The target is a TIGR03668 family PPOX class F420-dependent oxidoreductase.

Target sequence: MGQSASVAELPPWARTLLERSRVARLGMVDDEGGPRVLPITYAMADGALVTAVDHKRKQTPPDRLARVRWLRARPRAALTVDRYEEDWTELGWVQAIGRVTILDAADAAGAIAALRSRYPQYRDRAPAGPVLLLEPDRVLWWRA

Starting antibody Fv, numbered sequentially along each chain: VH: EVQLVESGGGLVQPGGSLRLSCAASGYTFSKYRIHWVRQAPGKGLEWVGYNLPSLGVINYNEKFKGRFTISSDKSKNTAYLQMNSLRAEDTAVYYCSRSGTGFYLDYWGQGTLVTVSS VL: DIQMTQSPSSLSASVGDRVTITCRASQAIYNKLAWYQQKPGKAPKLLIYSASNLHTGVPSRFSGSGSGTDFTLTISSLQPEDFATYYCQETFSDPFTFGQGTKVEIK

Predicted complex (target, then binder):
């Protein structure tokens, strides 16, 4: 079990897990103070973790999505990636916790570029909705 | 030591344009936000926006978005504020300032005066 | 947008006085508040961040307290160099708004 103030100090195995995972779980607090956990695509960009609001919801303005509202009110989130194997000696996870900034896609070119680099679907159609920029101030990891 | 030096202020007519520069030294430029903050004569402080150069992130006070453009050039360790369609109420001292992820402004430049007058 | 209200707008005090300035946010901002000092013709200077942490080089006579919506800057024994205007700023969410300022004048 390890802990640091940033992703820069991750052990190589934990950095690989964070860099290679295709889906993360993003935890946040809703309007009632309750926990919410959502699956996200994400990318690492210069020590930050970035995600874009799902472009599949083109009819709903992205600013009106509940997760954007929740993060405006309480701009802190946790991101978790994990590895599950039937051989439990191979289990591990990484969690990054920090402040979230919400940005128009046009104002977050580096984040958009990082997402397009990781996901072919974003190369065909760039994310249109807001970018969520998570800057960790606490990172935790564990392996069996 | 961290230093921030603004330049490019001056007298400009209403409807005109002006570009301010903020030359930074003494730290890793791309890793910190550069904020623009203005102060009209005899008035308080107003946040304009910031740029985080490492991620190409720009965050605007909505009041100024469209007329003002924030940018930077990492190769020159310099941030810019392009101001267009200037009005008399834009007359102010413009400061650049630095923050990390806590968004408190730990170092400030000396300011550069912009006067918008016929 | 979060509105920050400082009180008083101005005050007169003597060297050695204990001075208290308050700042109220229009919504809860936890401890995400900074205090700045500004002397005439000069840029602001950071005094306190995260409501109560003294910035490097700031004299220990300055202290900050509060959380949520109500915050206080205290100068325990006013010195001649402390006559200035003081601003609070919320660092919680953009746009990052400042209080209107409190001018501390010599009596």
């Amino acid at each position: 079990m390890g802990q640091s103030a940033s992703v820069a100090e991750l052990p190589p195995w934990a950095r690989t897990l964070l860099e290679r995972s295709r889906v993360a779980r993003l935890g946040m607090v809703d309007d009632e103070g309750g926990p919410r956990v959502l699956p996200i695509t994400y990318a690492m960009a210069d020590g930050a973790l970035v995600t874009a609001v799902d472009h599949k919801r083109k009819q709903t303005p992205p600013d009106r999505l509940a997760r954007v509202r929740w993060l405006r009110a309480r701009p802190r989130a946790a991101l978790t990636v994990d590895r599950y194997e039937e051989d439990w000696t191979e289990l591990g996870w990484v969690q990054a916790i920090g402040r979230v900034t919400i940005l128009d896609a046009a104002d977050a070119a580096g984040a958009i570029a990082a997402l397009r680099s990781r996901y072919p679907q974003y190369r065909d159609r760039a994310p249109a909705g807001p970018v969520l920029l998570l800057e960790p101030d606490r990172v935790l990891w564990w392996r069996a | 030591e961290v230093q921030l030096v603004e330049s490019g202020g001056g007298l400009v007519q209403p409807g005109g344009s002006l570009r301010l520069s903020c030359a930074a030294s003494g730290y890793t430029f791309s890793k910190y936000r550069i904020h623009w903050v203005r102060q009209a004569p005899g008035k308080g402080l107003e946040w304009v926006g910031y740029n985080l150069p490492s991620l190409g992130v720009i965050n605007y006070n909505e009041k100024f978005k469209g007329r003002f453009t924030i940018s930077s050039d990492k190769s020159k360790n310099t941030a810019y504020l392009q101001m267009n369609s200037l009005r008399a109420e834009d007359t102010a001292v413009y400061y650049c300032s630095r923050s990390g992820t806590g968004f408190y402004l730990d170092y400030w430049g000396q300011g550069t005066l912009v006067t918008v007058s016929s | 947008d979060i509105q920050m209200t400082q009180s008083p707008s101005s005050l007169s005090a003597s060297v050695g006085d204990r001075v208290t300035i308050t700042c109220r946010a229009s919504q809860a901002i936890y401890n995400k508040l900074a205090w700045y000092q500004q002397k005439p013709g000069k840029a602001p200077k950071l005094l306190i961040y995260s409501a109560s942490n003294l910035h490097t080089g700031v004299p220990s006579r300055f202290s900050g307290s509060g959380s949520g919506t109500d915050f206080t800057l205290t100068i325990s024994s006013l010195q001649p160099e402390d006559f200035a205007t003081y601003y609070c700023q919320e660092t919680f969410s953009d746009p990052f708004t400042f209080g209107q300022g409190t001018k501390v004048e010599i009596k």

All structures and binding effects described here are computed, not measured.

The first design makes the replacement light F92->Y in CDR-L3, where phenylalanine rests against target P75 and its backbone hydrogen-bonds to target R99. The change seems to help predicted binding, and this design becomes the parent sequence, the basis for further replacements. Tyrosine keeps both interactions and adds none, so the contacts do not explain the gain.

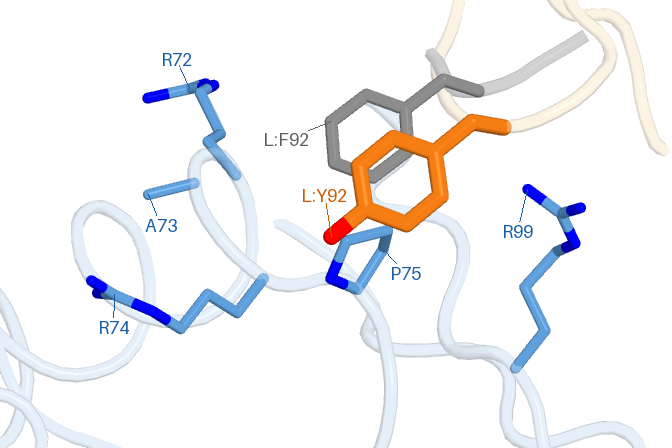
Light F92->Y is shown near target P75 and R99, with the old side chain gray, the new one orange and target residues blue. Each close-up shows one of several predicted models, with close polar atoms joined by dashes; the text counts only contacts that most of the models share.

Light Y92->T puts a small, branched side chain in place of the ring lying against target P75. Computationally, this design binds far less favorably than the parent sequence. No reliable pose emerges, and threonine may be too short to cover the proline.

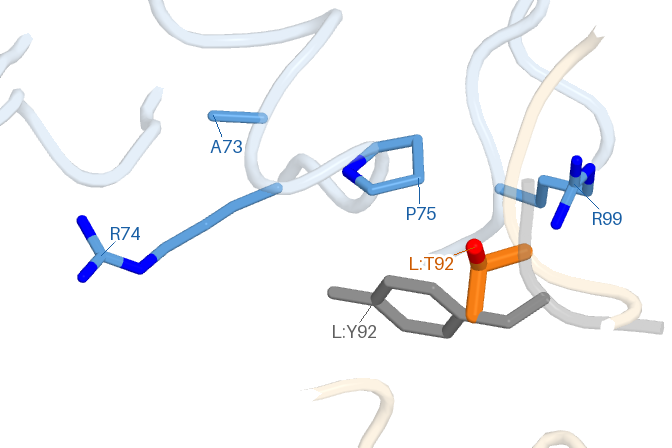
Light Y92->T is shown beside target P75 and R99.

Light Y92->N alters the same P75 contact and comes with heavy I58->P in CDR-H2, where the backbone hydrogen-bonds to that of target D107. Against the target, the modelled design performs far worse than the parent sequence and cannot be placed with confidence. Either replacement could be responsible: asparagine offers little nonpolar surface, while proline restricts the backbone and lacks an amide hydrogen.

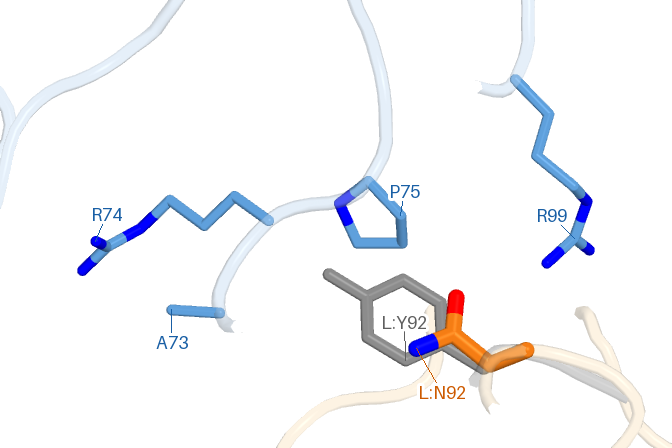
Light Y92->N is overlaid on the parent's pose near target P75 and R99.

The next design combines heavy R33->S, L52->I and L55->M. Heavy R33 forms a salt bridge with target E135, which heavy L52 only grazes, and heavy L55 fits against target A45, D46 and L133 with a backbone bond to G110. Together the replacements are expected to weaken binding greatly. The pose is uncertain; loss of the salt bridge is a plausible cause, though it is not tested alone.

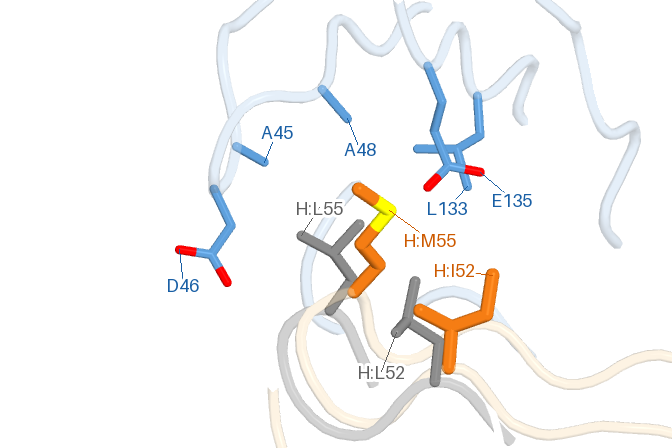
Heavy L55->M and L52->I are overlaid on the parent's pose near target A45, D46, L133 and E135.

Heavy T101->K and G102->T in CDR-H3 are joined by light A93 in place of serine, or S93->A. Heavy T101 lies against target E135, heavy G102 has no consistent partner, and light S93 brushes target R72 and R99. Compared with the parent sequence, this design shows a gain in predicted affinity, and all three replacements are carried forward. Heavy K101 keeps the E135 contact and adds a hydrogen bond to the backbone of target P136, while the other two residues remain peripheral. Lysine's reach may account for the gain, but its effect is not isolated.

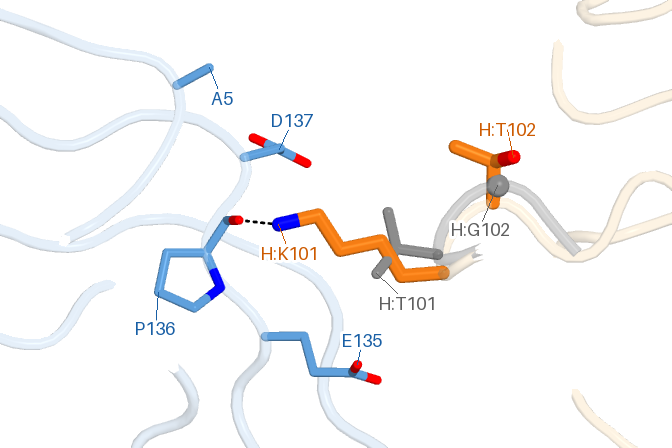
Heavy T101->K and G102->T are shown with target E135, P136 and D137.

Heavy S54->K replaces a CDR-H2 serine that hydrogen-bonds to target D46. Predicted affinity is similar to that of the parent sequence, which is retained. Lysine lies along D46 and forms a salt bridge, but the cost of desolvating and ordering a flexible, charged side chain may cancel the benefit.

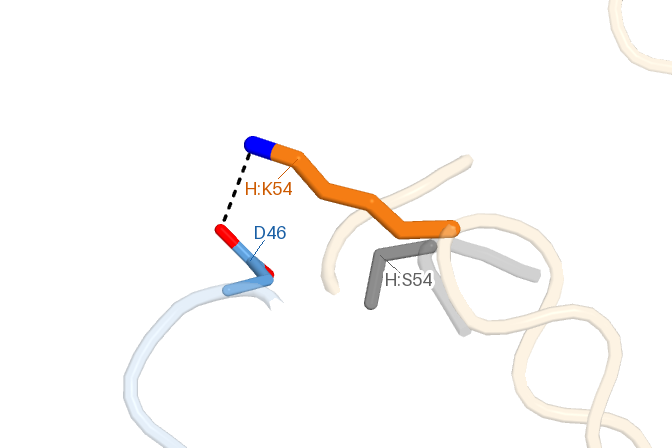
Heavy S54->K is shown beside target D46.

Heavy L55->Y, heavy I58->Q and light A93->Y come next. The leucine touches target A45 and D46 and bonds to the G110 backbone, the isoleucine meets target D107, and the alanine skims target R72, P75 and R99. The combination seems to hurt predicted binding badly. Heavy Y55 reaches target A48 and L133 and bonds to the D46 backbone, but loses the G110 bond. Heavy Q58 keeps only its backbone bond, and light Y93 makes little contact. The larger ring at heavy 55 may shift the loop out of register.

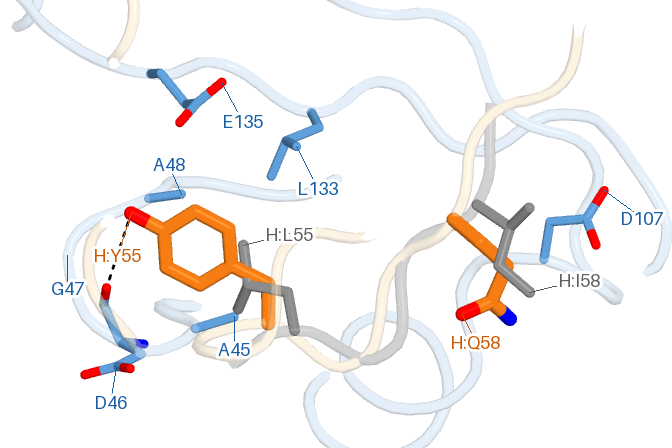
Heavy L55->Y and I58->Q are shown with target A45, D46, D107 and L133.

Another design joins heavy K101->N and F103->R with light Y92->F. On the target, the lysine engages E135 and P136, the phenylalanine R99, and the tyrosine P75 and R99. Computationally, it binds less favorably than the parent sequence. Heavy N101 loses the P136 bond, while heavy R103 gains bonds to target T101 and E135 but brings positive charge near R99. Light F92 keeps its contacts, yet reverses an earlier gain, so all three may contribute.

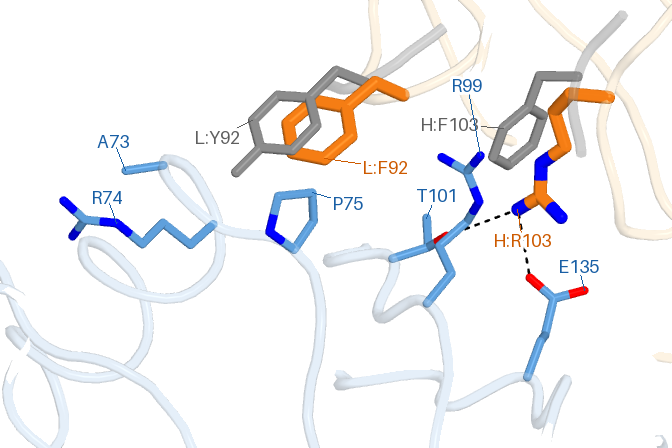
Light Y92->F and heavy F103->R are shown with target P75, R99, T101 and E135.

Heavy I58->R, at the contact with target D107, is combined with light Y92->L and A93->I, both near target P75 and R99. The modelled design performs on par with the parent sequence and is not adopted. Arginine keeps the backbone bond, adding a salt bridge to target D107 and a hydrogen bond to the A106 backbone. Both light residues rest on target P75, suggesting that aliphatic bulk can stand in for a ring in this combination.

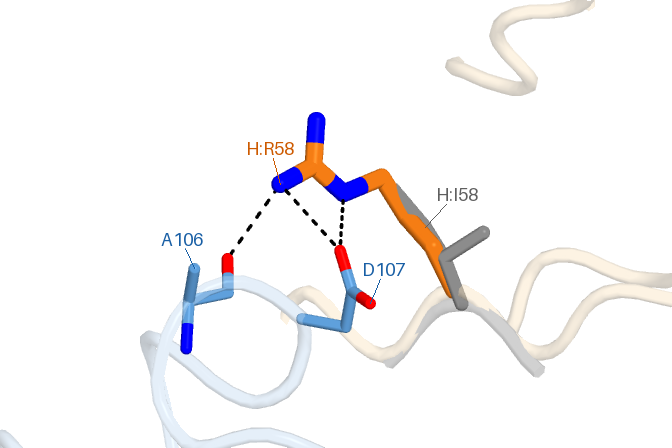
Heavy I58->R is shown with target A106 and D107.

Heavy L55->A shortens the side chain lying against target A45 and D46. This replacement alone is expected to weaken binding sharply. Alanine scarcely reaches the target, the backbone bonds from heavy 55 and 56 to target G110 and A109 disappear, and heavy K101 loses its packing against target E135. Leucine therefore seems to seat the surrounding loop as well as filling space.

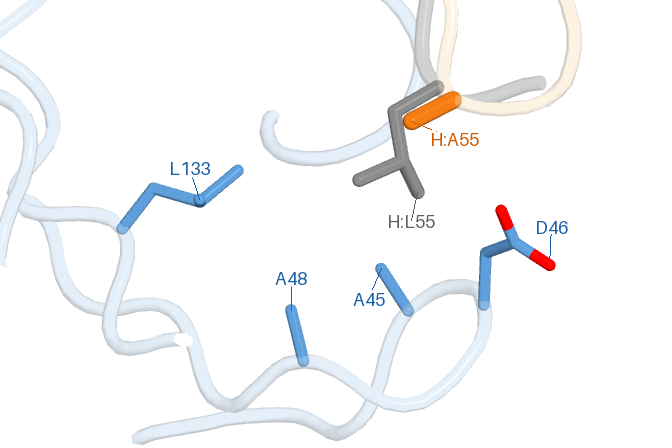
Heavy L55->A is shown among target A45, D46, A48 and L133.

Heavy G56->E is paired with light F96->L. The glycine shares a backbone hydrogen bond with target A109, and the CDR-L3 phenylalanine leans on target R99. Compared with the parent sequence, the design gains predicted affinity, and both replacements are kept. Glutamate preserves the backbone bond and adds packing against A109. Leucine largely withdraws from target R99, which now forms a salt bridge with light D94. The gain could come from either site or both.

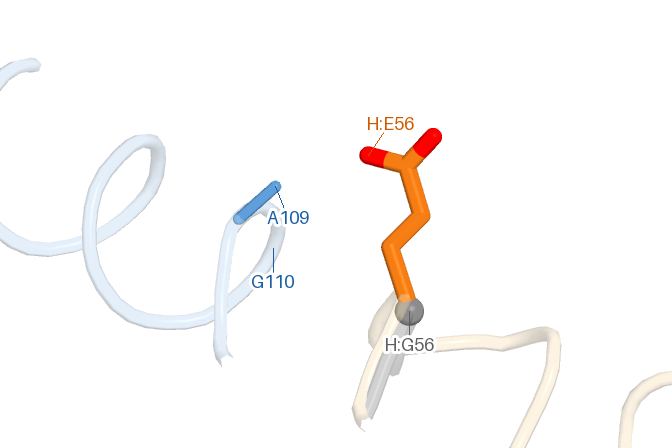
Heavy G56->E is shown beside target A109 and G110.

The following design carries heavy Y50->L, heavy V57->Y and light L96->R. Heavy Y50 grazes target T101, heavy V57 sits against target L103 and A108, and light L96 just reaches target R99. Its predicted affinity is far lower than that of the parent sequence. Heavy L50 has no stable partner, heavy Y57 meets target L103, L133 and E135, and heavy E56 loses hold of target A109. Light R96 lies close to target R99, so charge repulsion and a displaced CDR-H2 may outweigh new hydrogen bonds elsewhere.

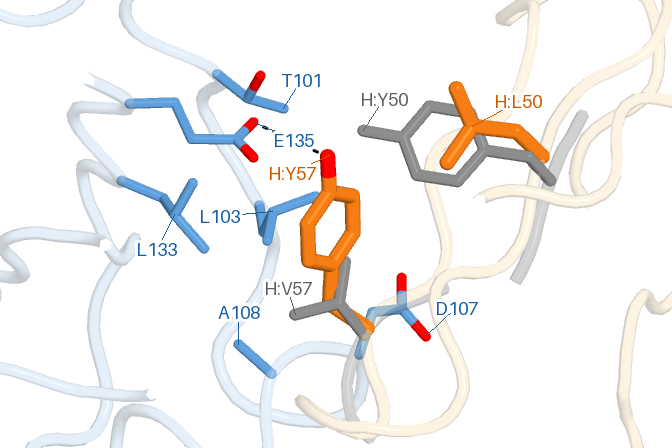
Heavy V57->Y and Y50->L are shown with target T101, L103, A108, L133 and E135.

Heavy R33->Y and K101->G replace two basic residues at target E135, one forming a salt bridge and the other also bonding to P136. The change seems to hurt predicted binding severely. Tyrosine hydrogen-bonds to E135, glycine hardly touches it, and contacts with target D46, D107 and A109 are lost, although the light chain gains others. Neutral residues here probably leave the glutamate's charge poorly compensated.

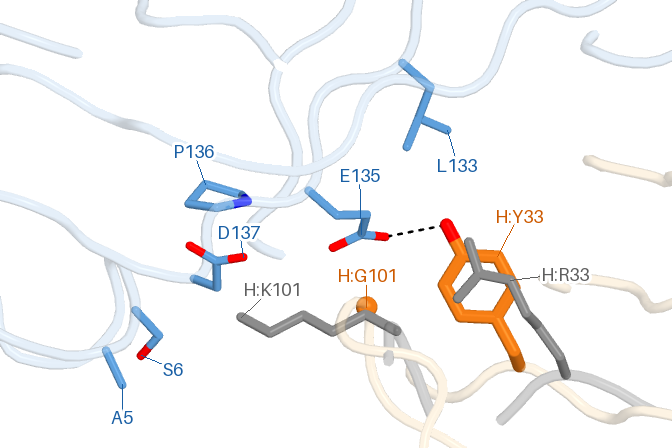
Heavy K101->G and R33->Y are shown with target E135, P136 and D137.

Heavy S54->A removes the hydroxyl from the serine bonded to target D46. Computationally, this design binds comparably to the parent sequence, which stays unchanged. Alanine makes only glancing contact. Taken with the lysine result, this suggests that a polar bond from this position contributes little overall.

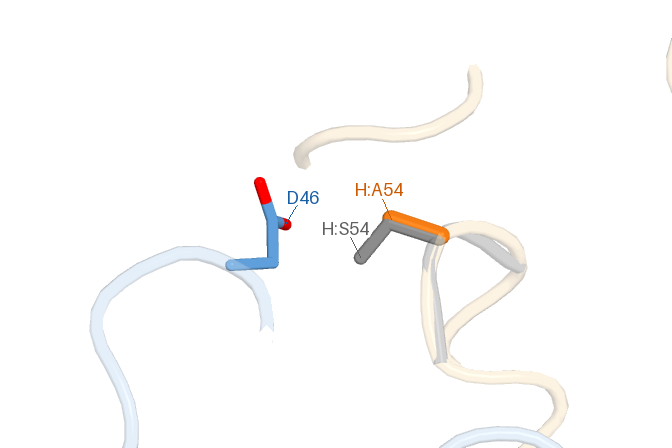
Heavy S54->A is shown beside target D46.

Heavy L55->F, heavy K101->G and light D94->Y alter, respectively, the contacts with target A45, D46 and G110, those with E135 and P136, and the salt bridge to R99. The modelled design performs far worse than the parent sequence. Without a dependable pose, crowding at heavy 55 and the loss of two charged partners remain only possible explanations.

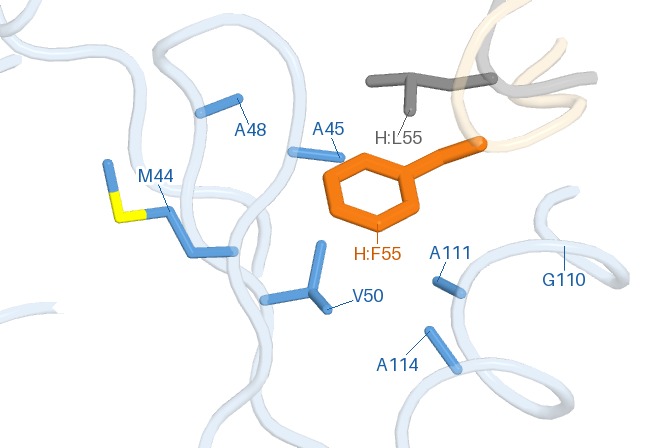
Heavy L55->F is shown near target A45, A48, G110 and A111.

Heavy E56->N substitutes a shorter, neutral residue for the glutamate against target A109. It is expected to leave binding about as it is, and the parent sequence keeps glutamate. Asparagine retains the backbone bond without the packing, suggesting that neither that packing nor the negative charge is essential.

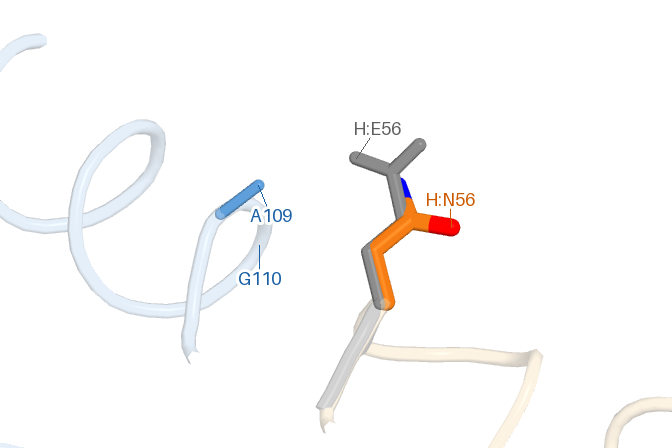
Heavy E56->N is shown beside target A109 and G110.

The best design carries heavy G56->E, T101->K and G102->T with light F92->Y, S93->A and F96->L. It is predicted to bind far better than the starting antibody, and its interface is modelled with confidence.

Final sequence: VH: EVQLVESGGGLVQPGGSLRLSCAASGYTFSKYRIHWVRQAPGKGLEWVGYNLPSLEVINYNEKFKGRFTISSDKSKNTAYLQMNSLRAEDTAVYYCSRSGKTFYLDYWGQGTLVTVSS VL: DIQMTQSPSSLSASVGDRVTITCRASQAIYNKLAWYQQKPGKAPKLLIYSASNLHTGVPSRFSGSGSGTDFTLTISSLQPEDFATYYCQETYADPLTFGQGTKVEIK

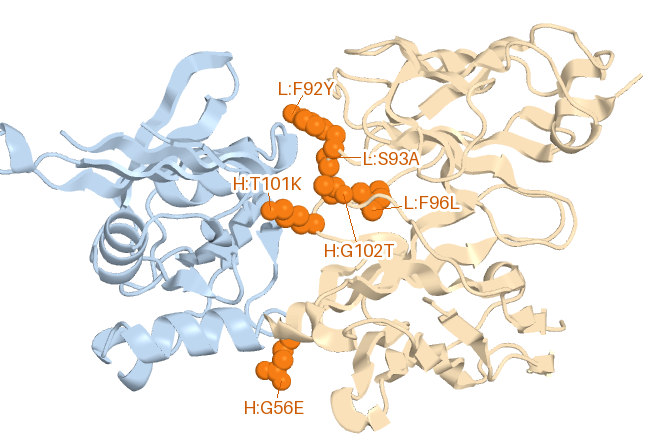
The final complex is shown with the target pale blue, the binder pale orange and side chains that differ from the start as orange spheres.

For this target, the predictions favor a CDR-H2 whose backbone at heavy 55, 56 and 58 pairs with target G110, A109 and D107. Leucine at heavy 55 appears to anchor that arrangement, with heavy V57 against target L103. Heavy 54 accepts serine, alanine or lysine, and heavy 56 accepts glutamate or asparagine. The favored design also matches charges, placing heavy R33 and K101 at target E135 and light D94 at target R99, while a large side chain at light 92, tyrosine in preference to phenylalanine, covers target P75.

The predictions argue most directly against small side chains at heavy 55 and light 92. Combined replacements also caution against rings at heavy 55 or 57, proline at heavy 58, removing positive charge near target E135 and adding it near target R99. Extra polar contacts do not reliably improve predicted binding, especially when they come at the expense of the backbone pairing.